An antibody Fv against a DUF3848 domain-containing protein

The starting design was an antibody Fv that sat across the N-terminus and a helical face of its target, a DUF3848 domain-containing protein from Oscillospiraceae. All structures and changes in binding described here were computed, not measured.

Target: MLVKAEVVKKADELNRIAAKLLPLPEGLTQAEQLLYKSLCIVYREFRAGQIDKKQALDEKKELYRAYINGAYALDLWQTYGEYAKVFQKCQYEIHHDGCEVCKRLNDILCGMGRGKANETH

Starting design: VH: QITLKESGPTLVKPTQTLTLTCTFSGFSLNSFLVAESWIRQPPGKALEWLASIGSDGDKDYNPSLKSRLTVTKDTSKNQVVLTMTNMDPVDTATYYCARVESYTIAYWGQGTLVTVSS VL: DIQMTQSPSSLSTSVGDRVTITCRASQDVFFMFAWYQQKPGKAPKLLIYDYDSLESGVASRFSGSGSGTDFTFTISSLQPEDVATYFCQQSKLLPWTFGQGTKLEIK

Computed backbone of the complex, before any changes:
Amino acid sequence: MLVKAEVVKKADELNRIAAKLLPLPEGLTQAEQLLYKSLCIVYREFRAGQIDKKQALDEKKELYRAYINGAYALDLWQTYGEYAKVFQKCQYEIHHDGCEVCKRLNDILCGMGRGKANETH
Amino acid sequence: QITLKESGPTLVKPTQTLTLTCTFSGFSLNSFLVAESWIRQPPGKALEWLASIGSDGDKDYNPSLKSRLTVTKDTSKNQVVLTMTNMDPVDTATYYCARVESYTIAYWGQGTLVTVSS
Amino acid sequence: DIQMTQSPSSLSTSVGDRVTITCRASQDVFFMFAWYQQKPGKAPKLLIYDYDSLESGVASRFSGSGSGTDFTFTISSLQPEDVATYFCQQSKLLPWTFGQGTKLEIK
């Protein structure tokens, strides 16, 4: 999937607040709070002359990359966990033809790209 | 390792609908920020991103062309299909399919020239 | 939409010369920026991603630098095989947008 605009816009919002050292907004996820606090450290170091502009930009880049990748990695891991729960349930329940849960799980596995890439046609 | 190939008509009349298919082979290990994209290049002009479809089926369209574009994915055939309605001579271009990994267009197909004329 | 303004539109220079191409984004694209090479009749090839990172298998004479809105692509010593059109691209916001390109020729 492409990097979603809402994820990038959230990172930019937090960066703008961190650049001004404004108070942490309410209702942030743990990942968002970590990004914000880390950005504040970079801005404090830059203002104190401990790092130059190039290093500050490089550190921010790594923070954005970690935040964006972490958001998608966590989503994939949670999806895989839901698959495992439903699979375990299916072992103990009567299956009906056209089970929507099994169809959805198969779509999730194909969406991760791993199953399709291993199939040779 | 990953290859992409565009297929479809090379000549289309004005007002007709263009349908292009991109067929993929190979894969990238552990790539979770992956999408298949369509990008076109009119002769002598800049590349223009058209549409993308992610591994989860999420779709994105260029807003200037959204009313004319549909992108779909057939995971069983390893194919992505672009449909563009109401073709016009200004839509004459080389159409590329591409694979996006993270924030980067990592792999490009060879492209197919689509000419729109009477 | 983020406009990408690339300069110069064309450049003719000698083998061994240093080549510099610039690209300006109409708003901050941070690190989500790439450079591509396109030879006549061929698809683009990724050279530089994340504004300054060299793609695997790309010659070390290619480099990228910049920040936010102003980006520079450099060929340290032009080789005959580098005759191509070069494009910048931002990947921060949809629609993804490309520079008009710089056609590089050898005198």
């Amino acid at each position: 999937m492409l990097v979603k605009a809402e994820v990038v816009k959230k990172a930019d919002e937090l960066n703008r607040i961190a650049a001004k050292l404004l108070p942490l907004p309410e209702g942030l996820t743990q990942a968002e709070q970590l990004l914000y606090k880390s950005l504040c450290i970079v801005y404090r170091e830059f203002r104190a002359g401990q790092i130059d502009k190039k290093q500050a930009l490089d550190e921010k880049k790594e923070l954005y990359r970690a935040y964006i990748n972490g958001a998608y990695a966590l989503d994939l891991w949670q999806t895989y966990g839901e698959y495992a729960k439903v699979f375990q349930k299916c072992q103990y329940e009567i299956h009906h033809d056209g089970c929507e849960v099994c169809k959805r799980l198969n779509d999730i596995l194909c969406g991760m790209g791993r199953g399709k890439a291993n199939e040779t046609h | 390792q990953i290859t992409l190939k565009e297929s479809g008509p090379t000549l289309v009349k004005p007002t007709q609908t263009l349908t292009l298919t991109c067929t993929f082979s190979g894969f990238s290990l552990n790539s979770f920020l992956v999408a298949e994209s369509w990008i076109r290049q009119p002769p002598g002009k800049a590349l223009e991103w058209l549409a993308s479809i992610g591994s989860d089926g999420d779709k994105d369209y260029n807003p200037s062309l959204k009313s004319r574009l549909t992108v779909t994915k057939d995971t069983s055939k390893n194919q992505v299909v672009l449909t563009m309605t109401n073709m016009d001579p200004v839509d004459t271009a080389t159409y590329y399919c591409a694979r996006v990994e993270s924030y980067t267009i990592a792999y490009w197909g060879q492209g197919t020239l689509v000419t729109v004329s009477s | 939409d983020i406009q990408m303004t690339q300069s110069p539109s064309s450049l003719s220079t000698s083998v061994g010369d240093r080549v510099t191409i610039t690209c300006r984004a109409s708003q901050d694209v941070f690190f989500m920026f790439a450079w591509y090479q396109q030879k006549p009749g061929k698809a683009p090839k990724l050279l530089i991603y994340d504004y300054d990172s060299l793609e695997s298998g790309v010659a070390s004479r290619f480099s990228g630098s910049g920040s936010g809105t102003d980006f520079t692509f450099t060929i340290s010593s032009l080789q005959p095989e580098d005759v191509a059109t070069y494009f910048c691209q931002q990947s921060k916001l949809l629609p993804w947008t490309f520079g008009q390109g710089t056609k590089l020729e050898i005198k």

Numbering is sequential along each chain, and binder residues are marked VH or VL.

The target's N-terminus lay between the two variable domains. Target M1 made a backbone hydrogen bond with VH V34, while target L2 was surrounded by VH A35, VH S52, VH V100, VL L94 and VL W96. VH F32 and VH L33 leaned on target Y72, and VL F30 and VL F31 on target K61 and Y64. Salt bridges joined VL D50 to target R65, VL D52 to target K54 and K61, and VL K92 to target D12. Each design below was made from the best one so far, called the template, and compared with it.

1. Carrying VH F32→L, the binder was predicted to bind about like the template. The phenylalanine in CDR-H1 had spanned target N69, Y72 and L76, whereas leucine kept only L76. The ring's wider reach apparently added little that a smaller hydrophobic side chain could not supply. The starting design remained the template.

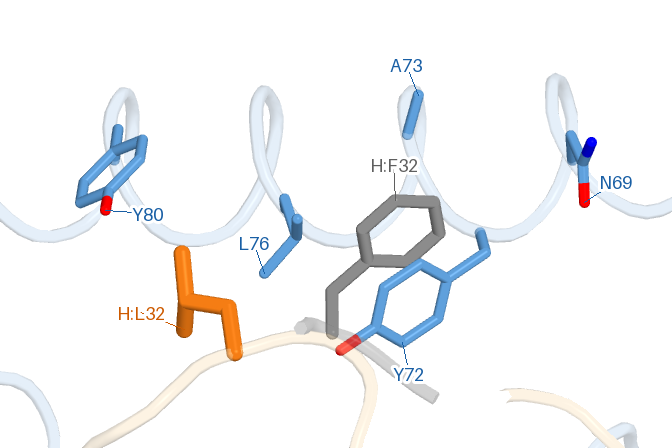
VH F32→L beside target N69, Y72 and L76, with the old side chain in gray, the new one in orange and target residues in blue. Only one of the repeated predictions is pictured each time, with dashes for its possible hydrogen bonds; a bond that most other predictions lack is treated as absent in the text.

2. VH D56→N + VH D60→Y yielded a binder expected to grip the target more firmly than the template. In CDR-H2, VH N56 kept the contact with target M1 and added a hydrogen bond to target D75, a carboxylate that suits an amide better than another acid. VH Y60 rested against target L2, which the aspartate had only grazed. The pose moved, and VH A35 lost its contact with target M1. This design alone could not divide the credit, and both swaps entered the template.

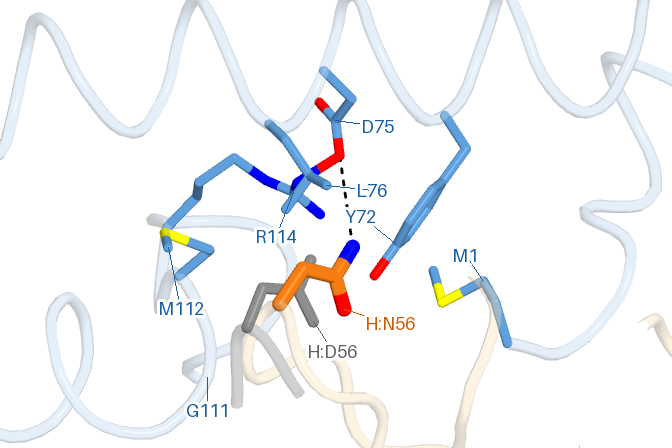
VH D56→N near target M1, Y72, D75 and L76, with the old binder overlaid on the new pose.

3. The binder bearing VL F31→M was modelled as sticking less well than the template. Methionine kept this CDR-L1 position's contacts with target K61 and Y64 and also reached R65. The Fv resettled, gaining contacts that included a hydrogen bond from VL S53 to target K61, but losing the salt bridge from VL D52 to target K54. The additions may not have repaid the loss of that bridge and of a rigid ring. The swap was dropped.

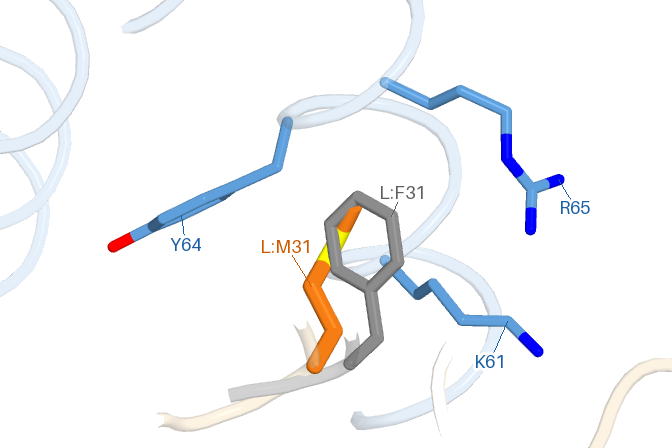
VL F31→M with target K61, Y64 and R65.

4. Given VH F32→D + VL F30→I, the expected binding was greatly diminished. In the template, VH F32 had lain against target Y72 and hydrogen-bonded to it through the backbone, while VL F30 had covered target K60, K61 and Y64. The new design could not be placed reliably. A charge beside Y72, the loss of the VL ring, or both could have been responsible, and neither swap was kept.

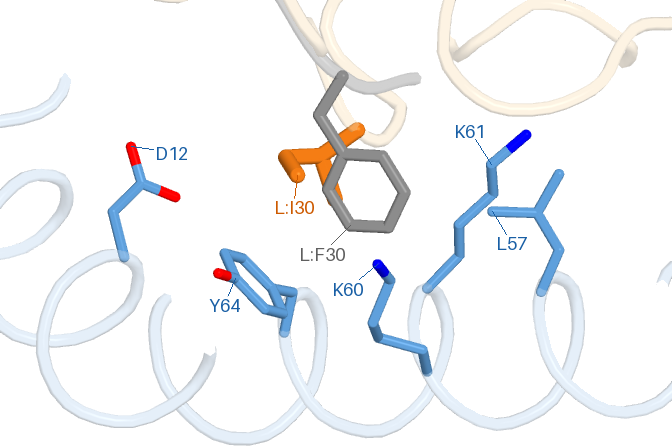
VL F30→I with target D12, L57, K60, K61 and Y64.

5. With VH S52→I, the computed verdict on binding was much worse. This CDR-H2 serine had formed part of the pocket around target L2, and no dependable pose emerged with isoleucine. A hydrophobic neighbor might seem ideal for a leucine, but the pocket probably had no room for a bulkier, branched one. Serine stayed.

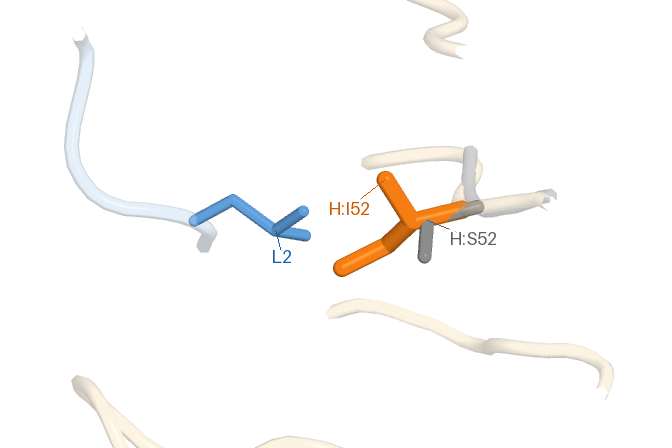
VH S52→I beside target L2, with the variant overlaid on the earlier pose.

6. Carrying VL F30→V, the binder was impaired in predicted binding relative to the template. Valine still touched target K61 and Y64 but no longer reached K60. In the altered pose, VL D28 paired with target K60, among other new contacts, while VL D52 lost its bridge to target K54. A broad ring likely covered the lysine stems and the tyrosine better than a short aliphatic group could, and the template kept it.

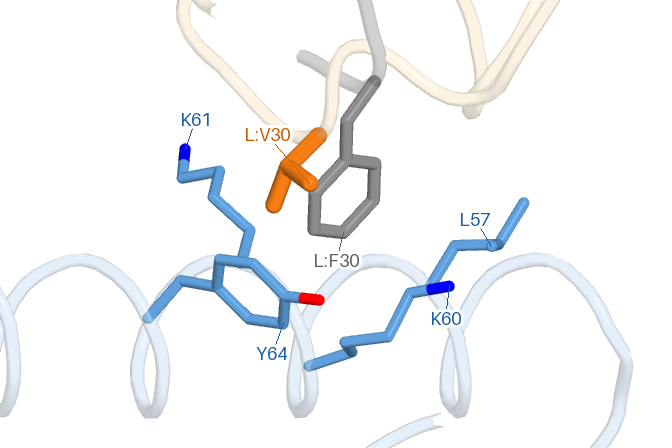
VL F30→V with target L57, K60, K61 and Y64.

7. VH G54→D gave a binder computed to hold the target more firmly than the template. The CDR-H2 glycine had only brushed target M1, and the aspartate made similarly marginal contact with target K4 and Y72, so direct contacts did not explain the gain. Attraction to the lysine or a less flexible loop may have contributed, as may the accompanying change of pose. This design became the template.

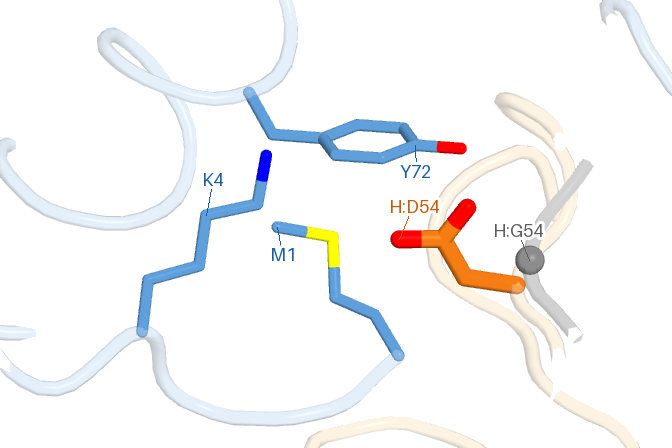
VH G54→D with target M1, K4 and Y72.

8. The binder bearing VH S52→M was predicted to stick far worse than the template. Methionine met target M1 instead of L2, VH Y60 made the same switch, and VH L33 lost both its packing and its backbone hydrogen bond with target M1. The longer side chain seemed to have unseated the target's N-terminus. Together with the isoleucine result, this pointed to a size limit, and serine was retained.

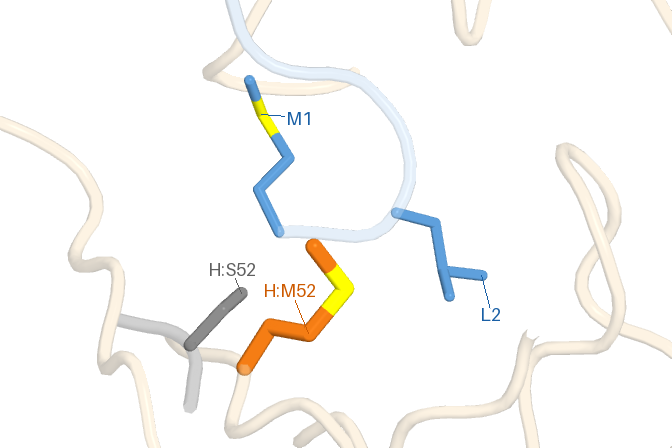
VH S52→M with target M1 and L2.

9. Given VH Y60→D, a return to the starting residue, the expected binding was essentially unaltered. The tyrosine's contact with target L2 disappeared, and aspartate found no lasting partner. A few contacts elsewhere also went, including the backbone bond from VH L33 to target M1. Tyrosine thus looked dispensable here, suggesting that VH N56 had supplied most of the gain in design 2. The template was left as it was, with VH Y60.

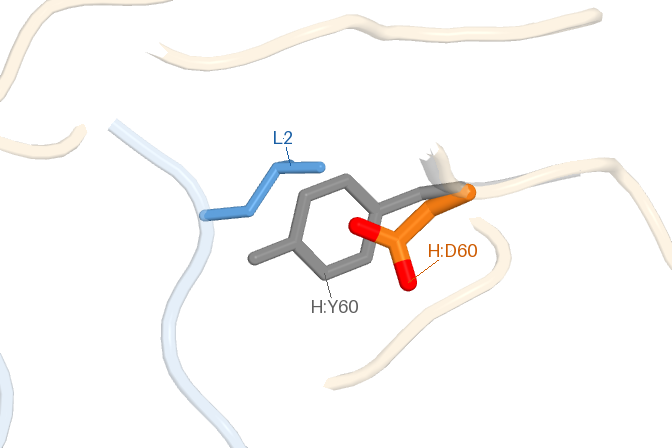
VH Y60→D beside target L2, with the old binder overlaid on the new pose.

10. With VH N56→D, also a return to the starting residue, predicted binding worsened sharply. In this template the asparagine had lain against target Y72 and L76 and hydrogen-bonded to target T79; the aspartate design had no trustworthy pose. The starting design had accommodated this aspartate, so context probably mattered. With VH D54 now present, another acid may have put too much negative charge near target D75. Asparagine stayed.

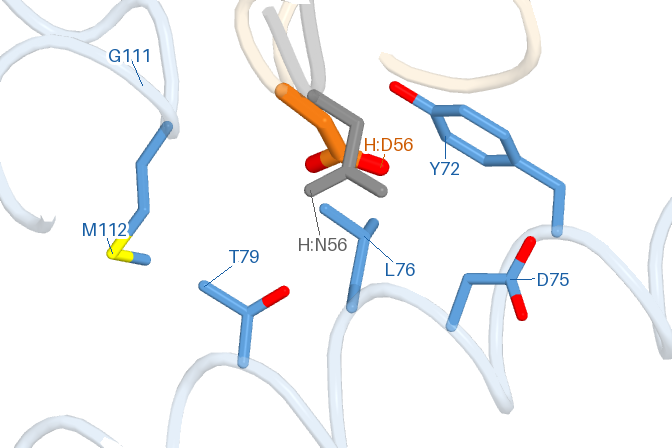
VH N56→D near target Y72, D75, L76 and T79, with the variant overlaid on the earlier pose.

11. Carrying VH A35→V + VL F30→L, the binder was severely impaired in modelled binding. VH A35, in CDR-H1, had lightly touched target M1 and L2, and VL F30 had spanned target K60, K61 and Y64. The design's placement was too uncertain to read new contacts. Valine might have crowded the target's N-terminus, and leucine might have covered the helix poorly, but the effects could not be separated. Both swaps were discarded.

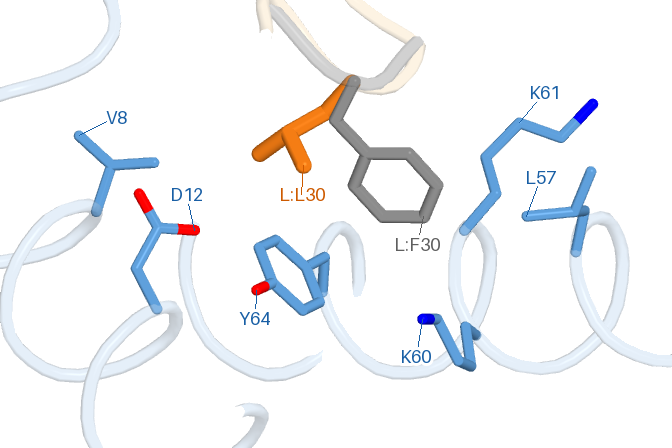
VL F30→L near target K60, K61 and Y64, with the variant overlaid on the earlier pose.

12. VL D50→A + VL L93→M yielded a binder predicted to grip less firmly than the template. Alanine in CDR-L2 gave up the salt bridge to target R65 and only skimmed that residue and K61. In CDR-L3, leucine had rested on target A5, whereas methionine made no persistent contact. Each swap removed an interaction, so either could have caused the decline, and neither was carried forward.

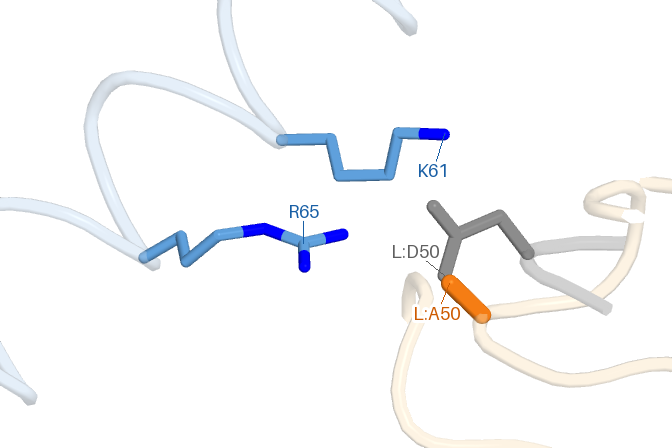
VL D50→A with target K61 and R65.

13. The binder bearing VH L33→W was expected to stick less well than the template. The CDR-H1 leucine had touched both target M1 and Y72 and made a backbone hydrogen bond to M1. Tryptophan lay against target N69 and Y72, and the pose adjusted so that VH F32 took over the bond. VH S52 lost target L2, VH S55 its hydrogen bond to target Y72, and VH N56 its contact with target L76. The large indole seemed to fit at the expense of CDR-H2, and leucine stayed.

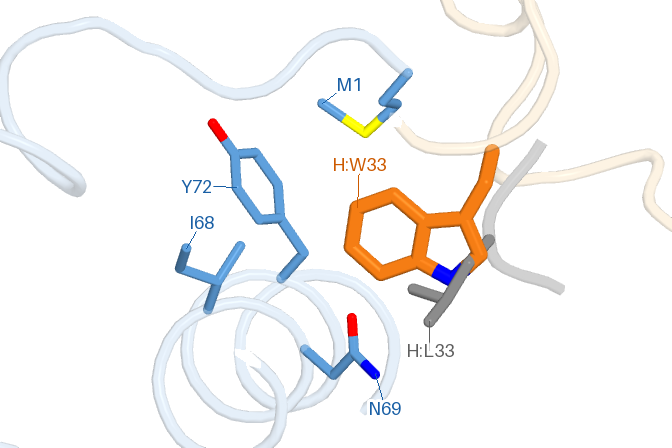
VH L33→W with target M1, I68, N69 and Y72.

14. Given VL M32→F, the expected binding was improved. Methionine at this CDR-L1 position had touched only target V3, while phenylalanine reached V3, V8 and I68. The ring plausibly filled a hydrophobic patch where the target's N-terminal segment met the helix carrying I68. The swap was kept.

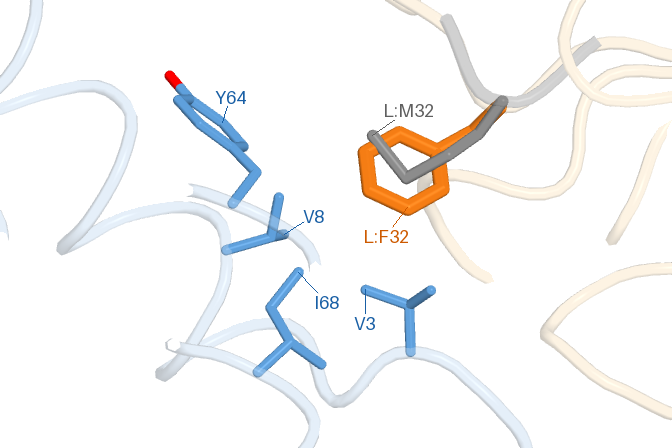
VL M32→F with target V3, V8, Y64 and I68.

Design 14 was the best overall, differing from the start by VH G54→D + VH D56→N + VH D60→Y + VL M32→F. It was predicted to bind far better than the starting design, with moderate confidence in its modelled interface.

Final design: VH: QITLKESGPTLVKPTQTLTLTCTFSGFSLNSFLVAESWIRQPPGKALEWLASIDSNGDKYYNPSLKSRLTVTKDTSKNQVVLTMTNMDPVDTATYYCARVESYTIAYWGQGTLVTVSS VL: DIQMTQSPSSLSTSVGDRVTITCRASQDVFFFFAWYQQKPGKAPKLLIYDYDSLESGVASRFSGSGSGTDFTFTISSLQPEDVATYFCQQSKLLPWTFGQGTKLEIK

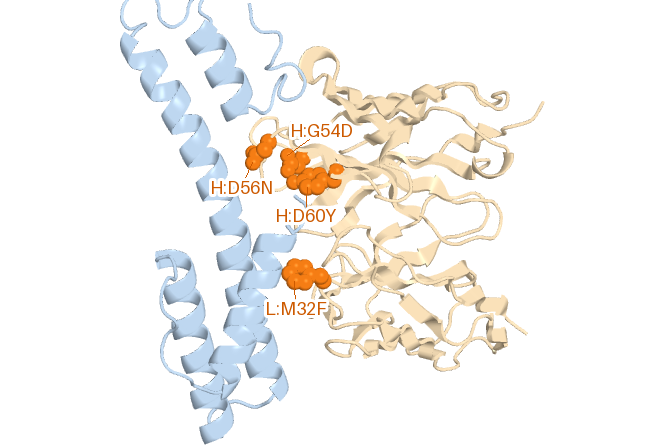
The final complex, with the target in pale blue, the binder in pale orange and the side chains that differ from the start as orange spheres.

The predictions favored a binder that cradled the target's N-terminus without crowding it. That meant a small side chain at VH 52 beside target L2, and leucine rather than tryptophan at VH 33. On the helical face they favored phenylalanines at VL 30 and VL 31 against target K61 and Y64, and another at VL 32 against target V3, V8 and I68. In CDR-H2 they preferred neutral asparagine at VH 56, near target Y72 and L76, and aspartate over glycine at VH 54. Keeping VL D50 opposite target R65 and VL L93 on target A5 was also favored, though these were tested only as a pair. VH 32 tolerated leucine, and VH 60 took either tyrosine or aspartate. By these predictions, the things to avoid were bulk at VH 52 or VH 33, an acid at VH 56, and aliphatic replacements for the CDR-L1 rings.